# A helical minibinder at a sheet edge of lipoate–protein ligase

A phenylalanine sits on a strand of this lipoate–protein ligase from Nitrososphaerota, with a tryptophan nearby and charged side chains around it. What should a small binder offer such a surface? All structures and outcomes here are computed, and none has been measured in an assay.

The target, possibly one domain of the enzyme: MRRFLGGLALSAGTRKCIVYRSERGKTIRLCITVSDGKIAYATFTGDFFGEPAEEFQRLGELLVGLRVDDVDEMMRRIDSFFEKSVTWLAGASPEDFKQALRKILENL

The starting binder: MSKTEKLFAKMEKEVRAESDVKKAFEIFEKYFDEFRKLGLSKKELAELASQMSDLAWDLHKGDEELEELKLEFRDEMQPKIEKVQ

Predicted starting complex, target first:
């Protein structure tokens, strides 16, 4: 039997999206789905530049399975991503991604 | 002022005189091709592209097309930046 029983109601979870904007108009859009207190889905998009471009498409996957109250681990995984998987980043900083995450978690 | 700074100032003057956000991005594309000739690193070019988008935000926030144009610009410039070296 699947964890969310009935197949759908909590498979969608509670979905929320925000747009994080700095004073300079930097845009990071973050969408997450929370099911059973855990992140079931997450995606970051925005007007930042970086390589490898495909790794940024997978940034949200690093958060899947984490409890929404395990903020320290989420932040550690984001830091590790920028340290280990990113060759260069421009237009945004790792802190901008972390602030987007803080903002959406505060509004759950 | 460096050559890069002088070129940016020239671009900024043109963009500030432009009321149409689509035309502002056309100006950015034109000047980005000029910046690509200056021997800048990938990150330096990306920071310039980001500053162009910031300028568009400063001048045209509230325009319904702005966010789409910023993303289209990013998608267009990213491959050009990747080709450095």
């Amino acid at each position: 039997m699947r964890r969310f029983l009935g197949g759908l109601a909590l498979s969608a979870g509670t979905r929320k999206c925000i747009v994080y904007r700095s004073e300079r108009g930097k845009t990071i859009r973050l969408c997450i789905t929370v099911s059973d207190g855990k992140i079931a889905y997450a995606t970051f998009t925005g007007d930042f530049f970086g390589e490898p471009a495909e790794e940024f498409q997978r940034l949200g996957e690093l958060l899947v399975g984490l409890r929404v109250d395990d903020v320290d681990e989420m932040m550690r995984r984001i830091d590790s991503f920028f340290e280990k998987s990113v060759t260069w980043l421009a237009g945004a900083s790792p802190e901008d991604f972390k602030q987007a995450l803080r903002k959406i978690l505060e509004n759950l | 002022m460096s050559k890069t700074e002088k070129l940016f100032a020239k671009m900024e003057k043109e963009v500030r005189a432009e009321s149409d956000v689509k035309k502002a991005f056309e100006i950015f594309e034109k000047y980005f091709d000029e910046f690509r000739k200056l021997g800048l690193s990938k990150k330096e070019l990306a920071e310039l592209a980001s500053q162009m988008s910031d300028l568009a935000w400063d001048l045209h926030k509230g325009d319904e097309e702005l966010e789409e144009l910023k993303l289209e610009f990013r998608d267009e410039m990213q491959p050009k930046i990747e080709k450095v070296q």

The binder meets the target through helices 3 and 4. Each round mutates the best design so far, the parent. Mutated residues always belong to the binder, and the partners they touch to the target.

## Helix 3 and the target's Phe49

Binder Ala49 rests against target Phe49, so what does Ala49→Val do? It is predicted to boost binding, and valine is kept. The partner is unchanged, but the branched side chain probably covers more of the ring.

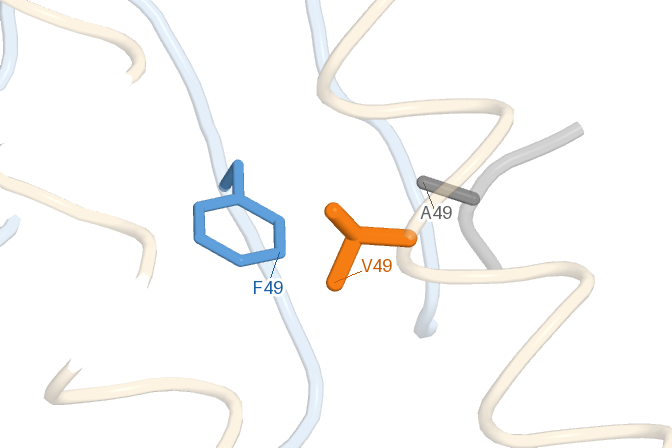
Ala49→Val beside target Phe49, with the old side chain gray, the new one orange and target residues blue. Dashes in these pictures mark polar contacts in a single prediction; only those that persist from model to model count as bonds in the text.

What about Glu47→Phe with Trp57→Arg, where the glutamate grazes Ala90 and the tryptophan lies against Arg21, Arg24 and Gly25? Predicted affinity decreases. Phe47 still only grazes Ala90, and Arg57 retains just Gly25. A positive charge may be a poor substitute for a broad ring among arginines.

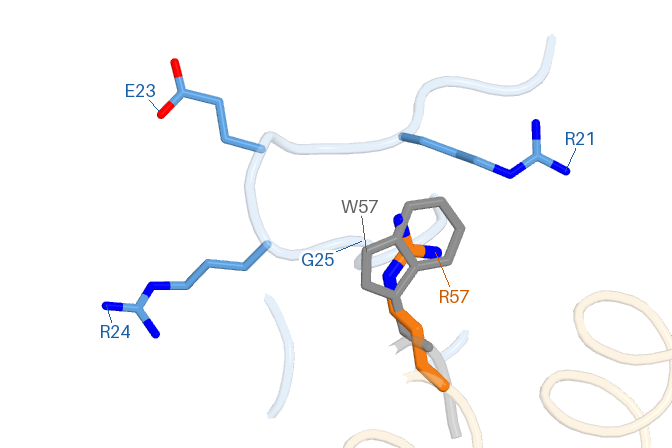
Trp57→Arg with target Arg21, Glu23, Arg24 and Gly25.

Lys42 forms a salt bridge with Glu51, and Ala46 nestles against Phe49 and Trp88. How do Lys42→Met and Ala46→Leu fare? They are predicted to be severely damaging, and no reliable bound arrangement emerges. The lost charge, crowding by leucine, or both could be responsible.

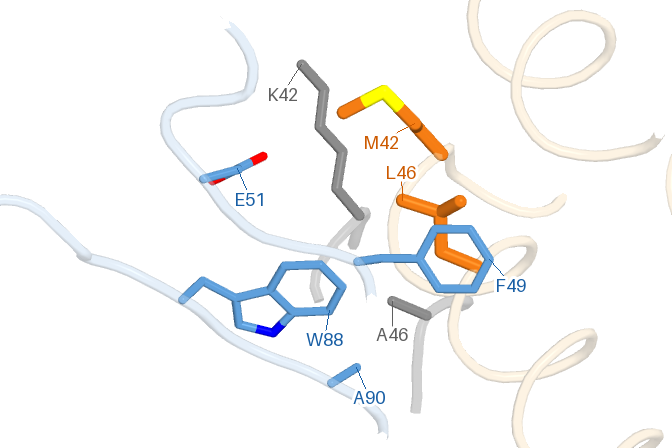
Lys42→Met and Ala46→Leu with target Phe49, Glu51, Trp88 and Ala90.

What follows from Lys43→Gln and Ile81→Leu, at residues touching Trp88 and Phe49 respectively? The pair comes out far behind in the prediction. Gln43 hydrogen-bonds to the Leu89 backbone and Leu81 reaches both aromatic rings, while binder Ala46 loses Phe49. These shifts do not readily explain so large a drop.

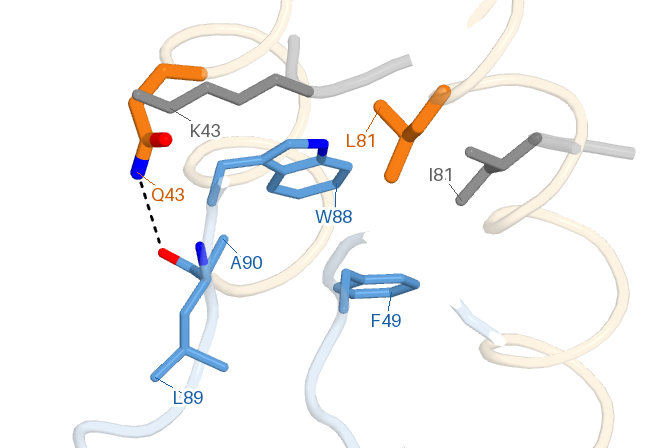
Lys43→Gln and Ile81→Leu with target Phe49, Trp88, Leu89 and Ala90.

## Helix 4 and the strands beneath it

Lys70 pairs with Asp47 and hydrogen-bonds to the Gly25 backbone, while Ile81 leans on Phe49. What if both shrink, through Lys70→Ser and Ile81→Val? Predicted affinity decreases steeply. Each replacement hardly reaches its partner, suggesting that at least one position needs more length.

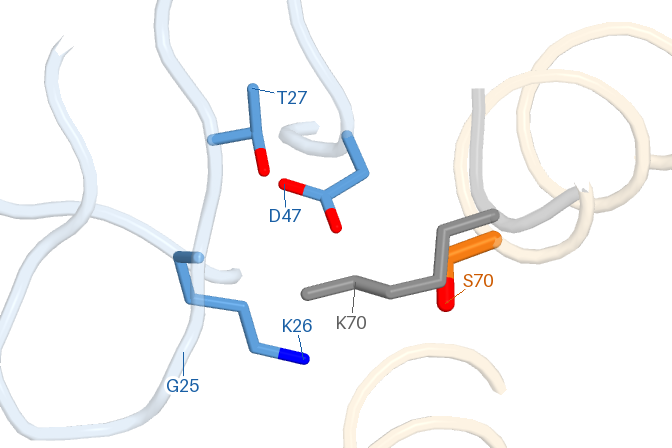
Lys70→Ser with target Gly25, Lys26, Thr27 and Asp47.

Ser50 hydrogen-bonds to Lys26, and Leu71 sits on Thr27 and Gly46. Where do Ser50→Val and Leu71→Phe lead? Together they are predicted to be advantageous, and both join the parent. Val50 meets Phe49, Ala90 and Gly91, while Phe71 spreads over Val19, Arg29, Thr45 and Gly46. Extra buried nonpolar surface plausibly outweighs the lost hydrogen bonding, though this round cannot divide the credit.

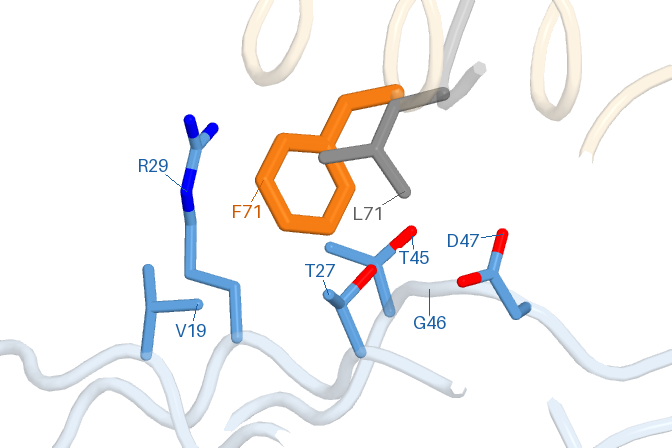
Leu71→Phe with target Val19, Thr27, Arg29, Thr45, Gly46 and Asp47.

Now consider Val49→Tyr and Phe71→Ile: what happens when the valine on Phe49 and that ring on the sheet both change? The prediction puts this design far behind. Tyr49 touches Phe49 and hydrogen-bonds to Asp47, but Ile71 merely brushes Arg29, and binder Val50 loses Phe49. The uncovered sheet and the tyrosine's bulk may both contribute.

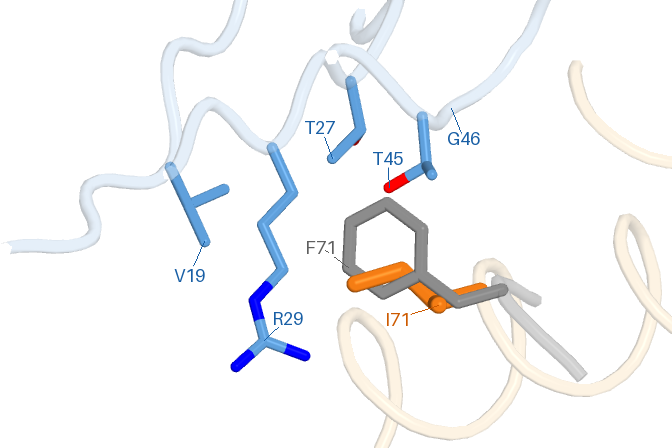
Phe71→Ile with target Val19, Thr27, Arg29, Thr45 and Gly46.

Asp54 forms a salt bridge with Lys26. Arg74 hydrogen-bonds to the backbone of Gly46 and Phe48 and lies against Gly46 and Phe49. What do Asp54→Glu and Arg74→Trp bring? Predicted affinity is essentially unchanged, so the parent stays. Glu54 keeps the bridge, while Trp74 covers Gly46, Asp47 and Phe48 and hydrogen-bonds to Asp47, perhaps offsetting the lost backbone bonds.

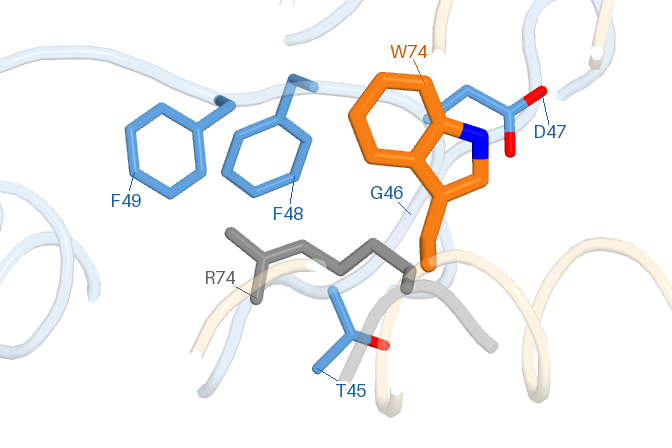
Arg74→Trp with target Thr45, Gly46, Asp47, Phe48 and Phe49.

## Around the target's Gly46 and Phe49

With Val49 still against target Phe49, what does the reversal Val49→Ala do in this parent? It is predicted to diminish binding sharply. Alanine still touches the ring, but binder Lys43 loses Trp88, and binder Phe71 loses Val19 and Thr45. Valine may therefore help seat the whole binder.

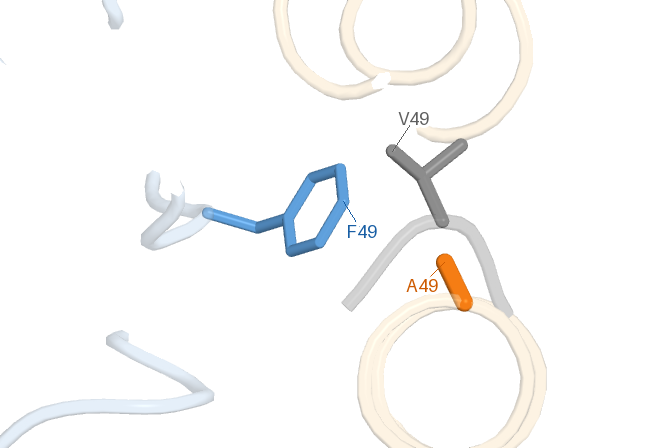
Val49→Ala beside target Phe49.

Glu68 forms a salt bridge with Arg29, and Arg74 holds the backbone of Gly46 and Phe48. How does the interface take Glu68→Asp with Arg74→His? Predicted affinity decreases. Asp68 scarcely reaches Arg29, and His74 keeps Gly46 and Phe49 but loses the bond to Phe48. Both side chains may be too short.

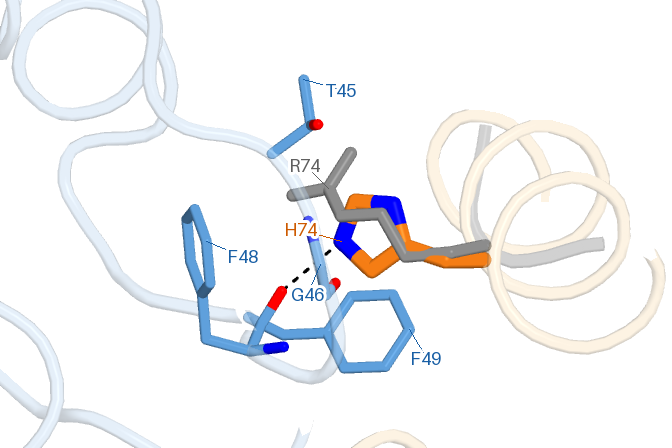
Arg74→His with target Thr45, Gly46, Phe48 and Phe49.

What of Phe71→Leu and Asp75→Pro, replacing the ring over Val19, Arg29, Thr45 and Gly46 and an aspartate that skims Thr45? The pair is predicted to be highly damaging, with no dependable placement on the target. Proline lacks the backbone NH that a helix uses, so it may distort helix 4 just as the ring is removed.

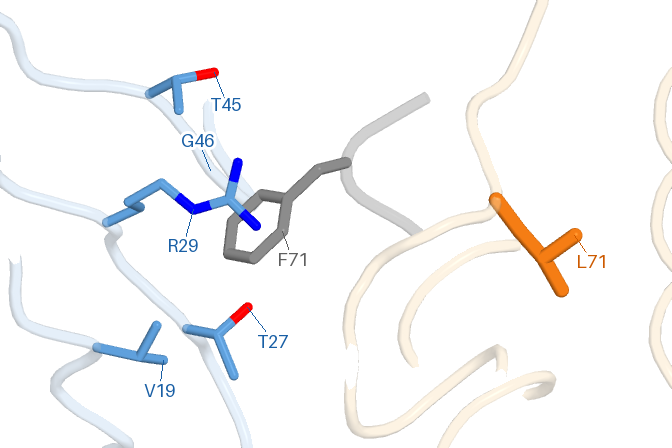
Phe71→Leu, overlaid on the parent's pose, with target Val19, Thr27, Arg29, Thr45 and Gly46.

Val50 touches Phe49, Ala90 and Gly91, while Met77 just grazes Phe49. What is the effect of Val50→Thr and Met77→Arg? They are predicted to diminish binding greatly, and the modelled complex becomes uncertain. A hydroxyl and a charge near the target's ring could be costly to bury, but neither is tested alone.

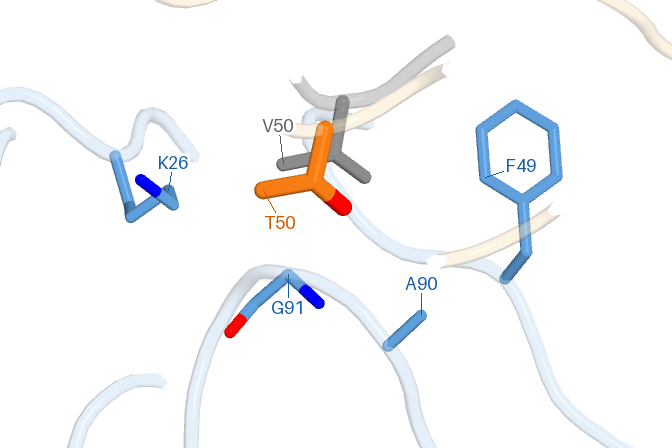
Val50→Thr, overlaid on the parent's pose, with target Lys26, Phe49, Ala90 and Gly91.

## The flanks and the target's Asp47

Trp57 covers Arg21 and Gly25, and Phe71 covers the patch around Thr45. What comes of Trp57→His with Phe71→Ala? The variant falls behind in the prediction. His57 only skims Arg21 and Ala71 has no lasting partner, so lost coverage is the likely cause.

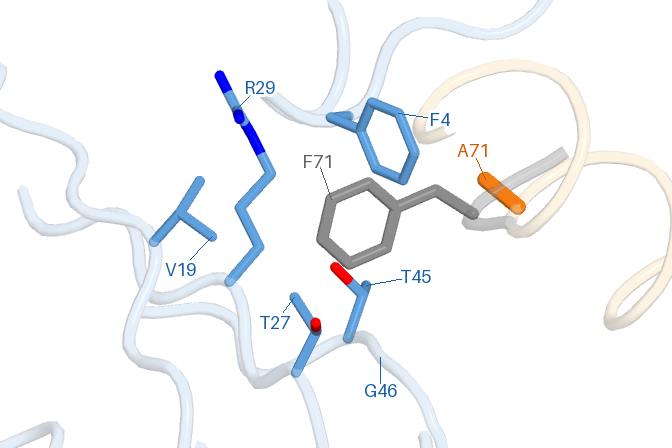
Phe71→Ala with target Phe4, Val19, Thr27, Arg29, Thr45 and Gly46.

Lys43 touches Trp88, and Glu82 touches Ala53. How do Lys43→Trp and Glu82→Trp compare? They are predicted to diminish binding. Both rings contact Trp88 and hydrogen-bond to Glu51, and Trp82 also meets Phe49 and Ala53. The contacts leave this result unexplained: a busier interface need not be a better one.

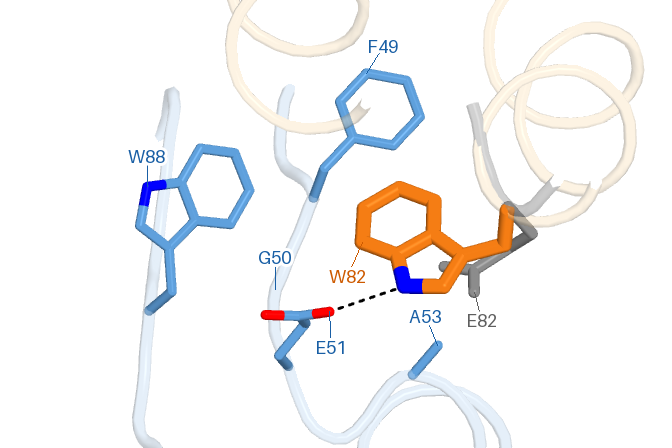
Glu82→Trp with target Phe49, Gly50, Glu51, Ala53 and Trp88.

Ser53 hydrogen-bonds to Asp47, and Lys70 forms a salt bridge with it. What happens with Ser53→Met and Lys70→Phe? Predicted affinity increases, and both are carried forward. Met53 lies against Asp47 and Phe49, and Phe70 against Thr27 and Asp47. Binder Asp58 gains a salt bridge to Arg21, while binder Glu67 and Glu68 lose theirs. Since the earlier design with Ser70 fell behind, filling this space may matter more than matching its charge.

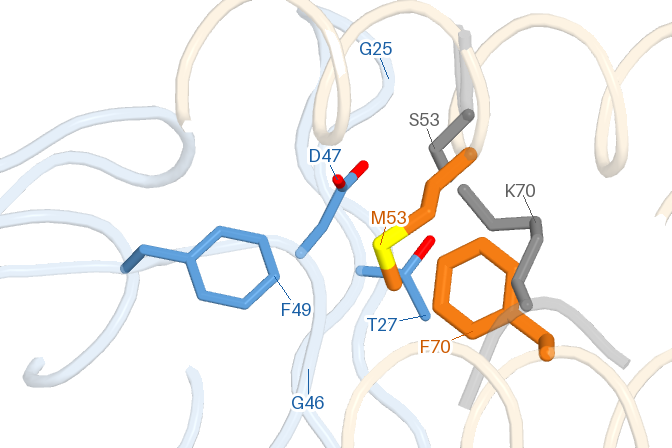
Ser53→Met and Lys70→Phe with target Gly25, Thr27, Gly46, Asp47 and Phe49.

What does Phe71→Leu do by itself, at the ring spanning Val19, Arg29, Thr45 and Gly46? It comes out behind in the prediction. Leucine keeps Arg29 and Thr45 but gives up Val19 and Gly46. A broad, flat side chain seems to suit this patch, consistent with the rounds containing isoleucine and alanine.

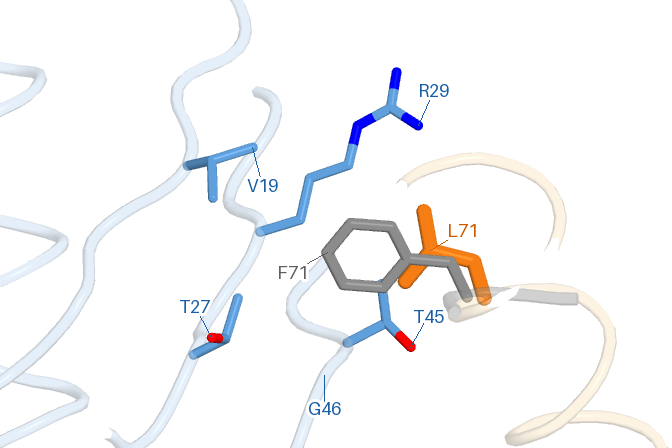
Phe71→Leu with target Val19, Thr27, Arg29, Thr45 and Gly46.

## What the target asks of a binder

The best design carries Ala49→Val, Ser50→Val, Ser53→Met, Lys70→Phe and Leu71→Phe. It comes out far ahead of the start in the prediction, with a confidently modelled interface.

Its sequence: MSKTEKLFAKMEKEVRAESDVKKAFEIFEKYFDEFRKLGLSKKELAELVVQMMDLAWDLHKGDEELEELFFEFRDEMQPKIEKVQ

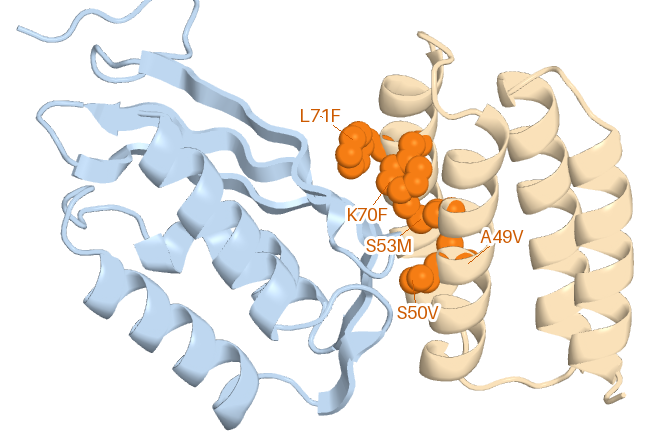
The final complex, with the target pale blue, the binder pale orange and side chains that differ from the start as orange spheres.

The predictions favor nonpolar cover for target Phe49, supplied by binder Ala46, Val49, Val50, Met53 and Ile81, and aromatic rings at binder positions 57, 70 and 71 across the neighboring strands. Val49 and Phe71 have the clearest support, because each was changed alone. Binder Lys42, Asp54 and Asp58 supply salt bridges to target Glu51, Lys26 and Arg21. Binder position 74 appears to need a large side chain along the strand edge, either arginine or, alongside Glu54, tryptophan.

The predictions disfavor shrinking binder residues 49 or 71. More tentatively, since these mutations came in pairs, they argue against shortening 57, 70 or 74, enlarging 46, making 50 or 77 more polar, putting proline in helix 4, and placing tryptophans at 43 and 82.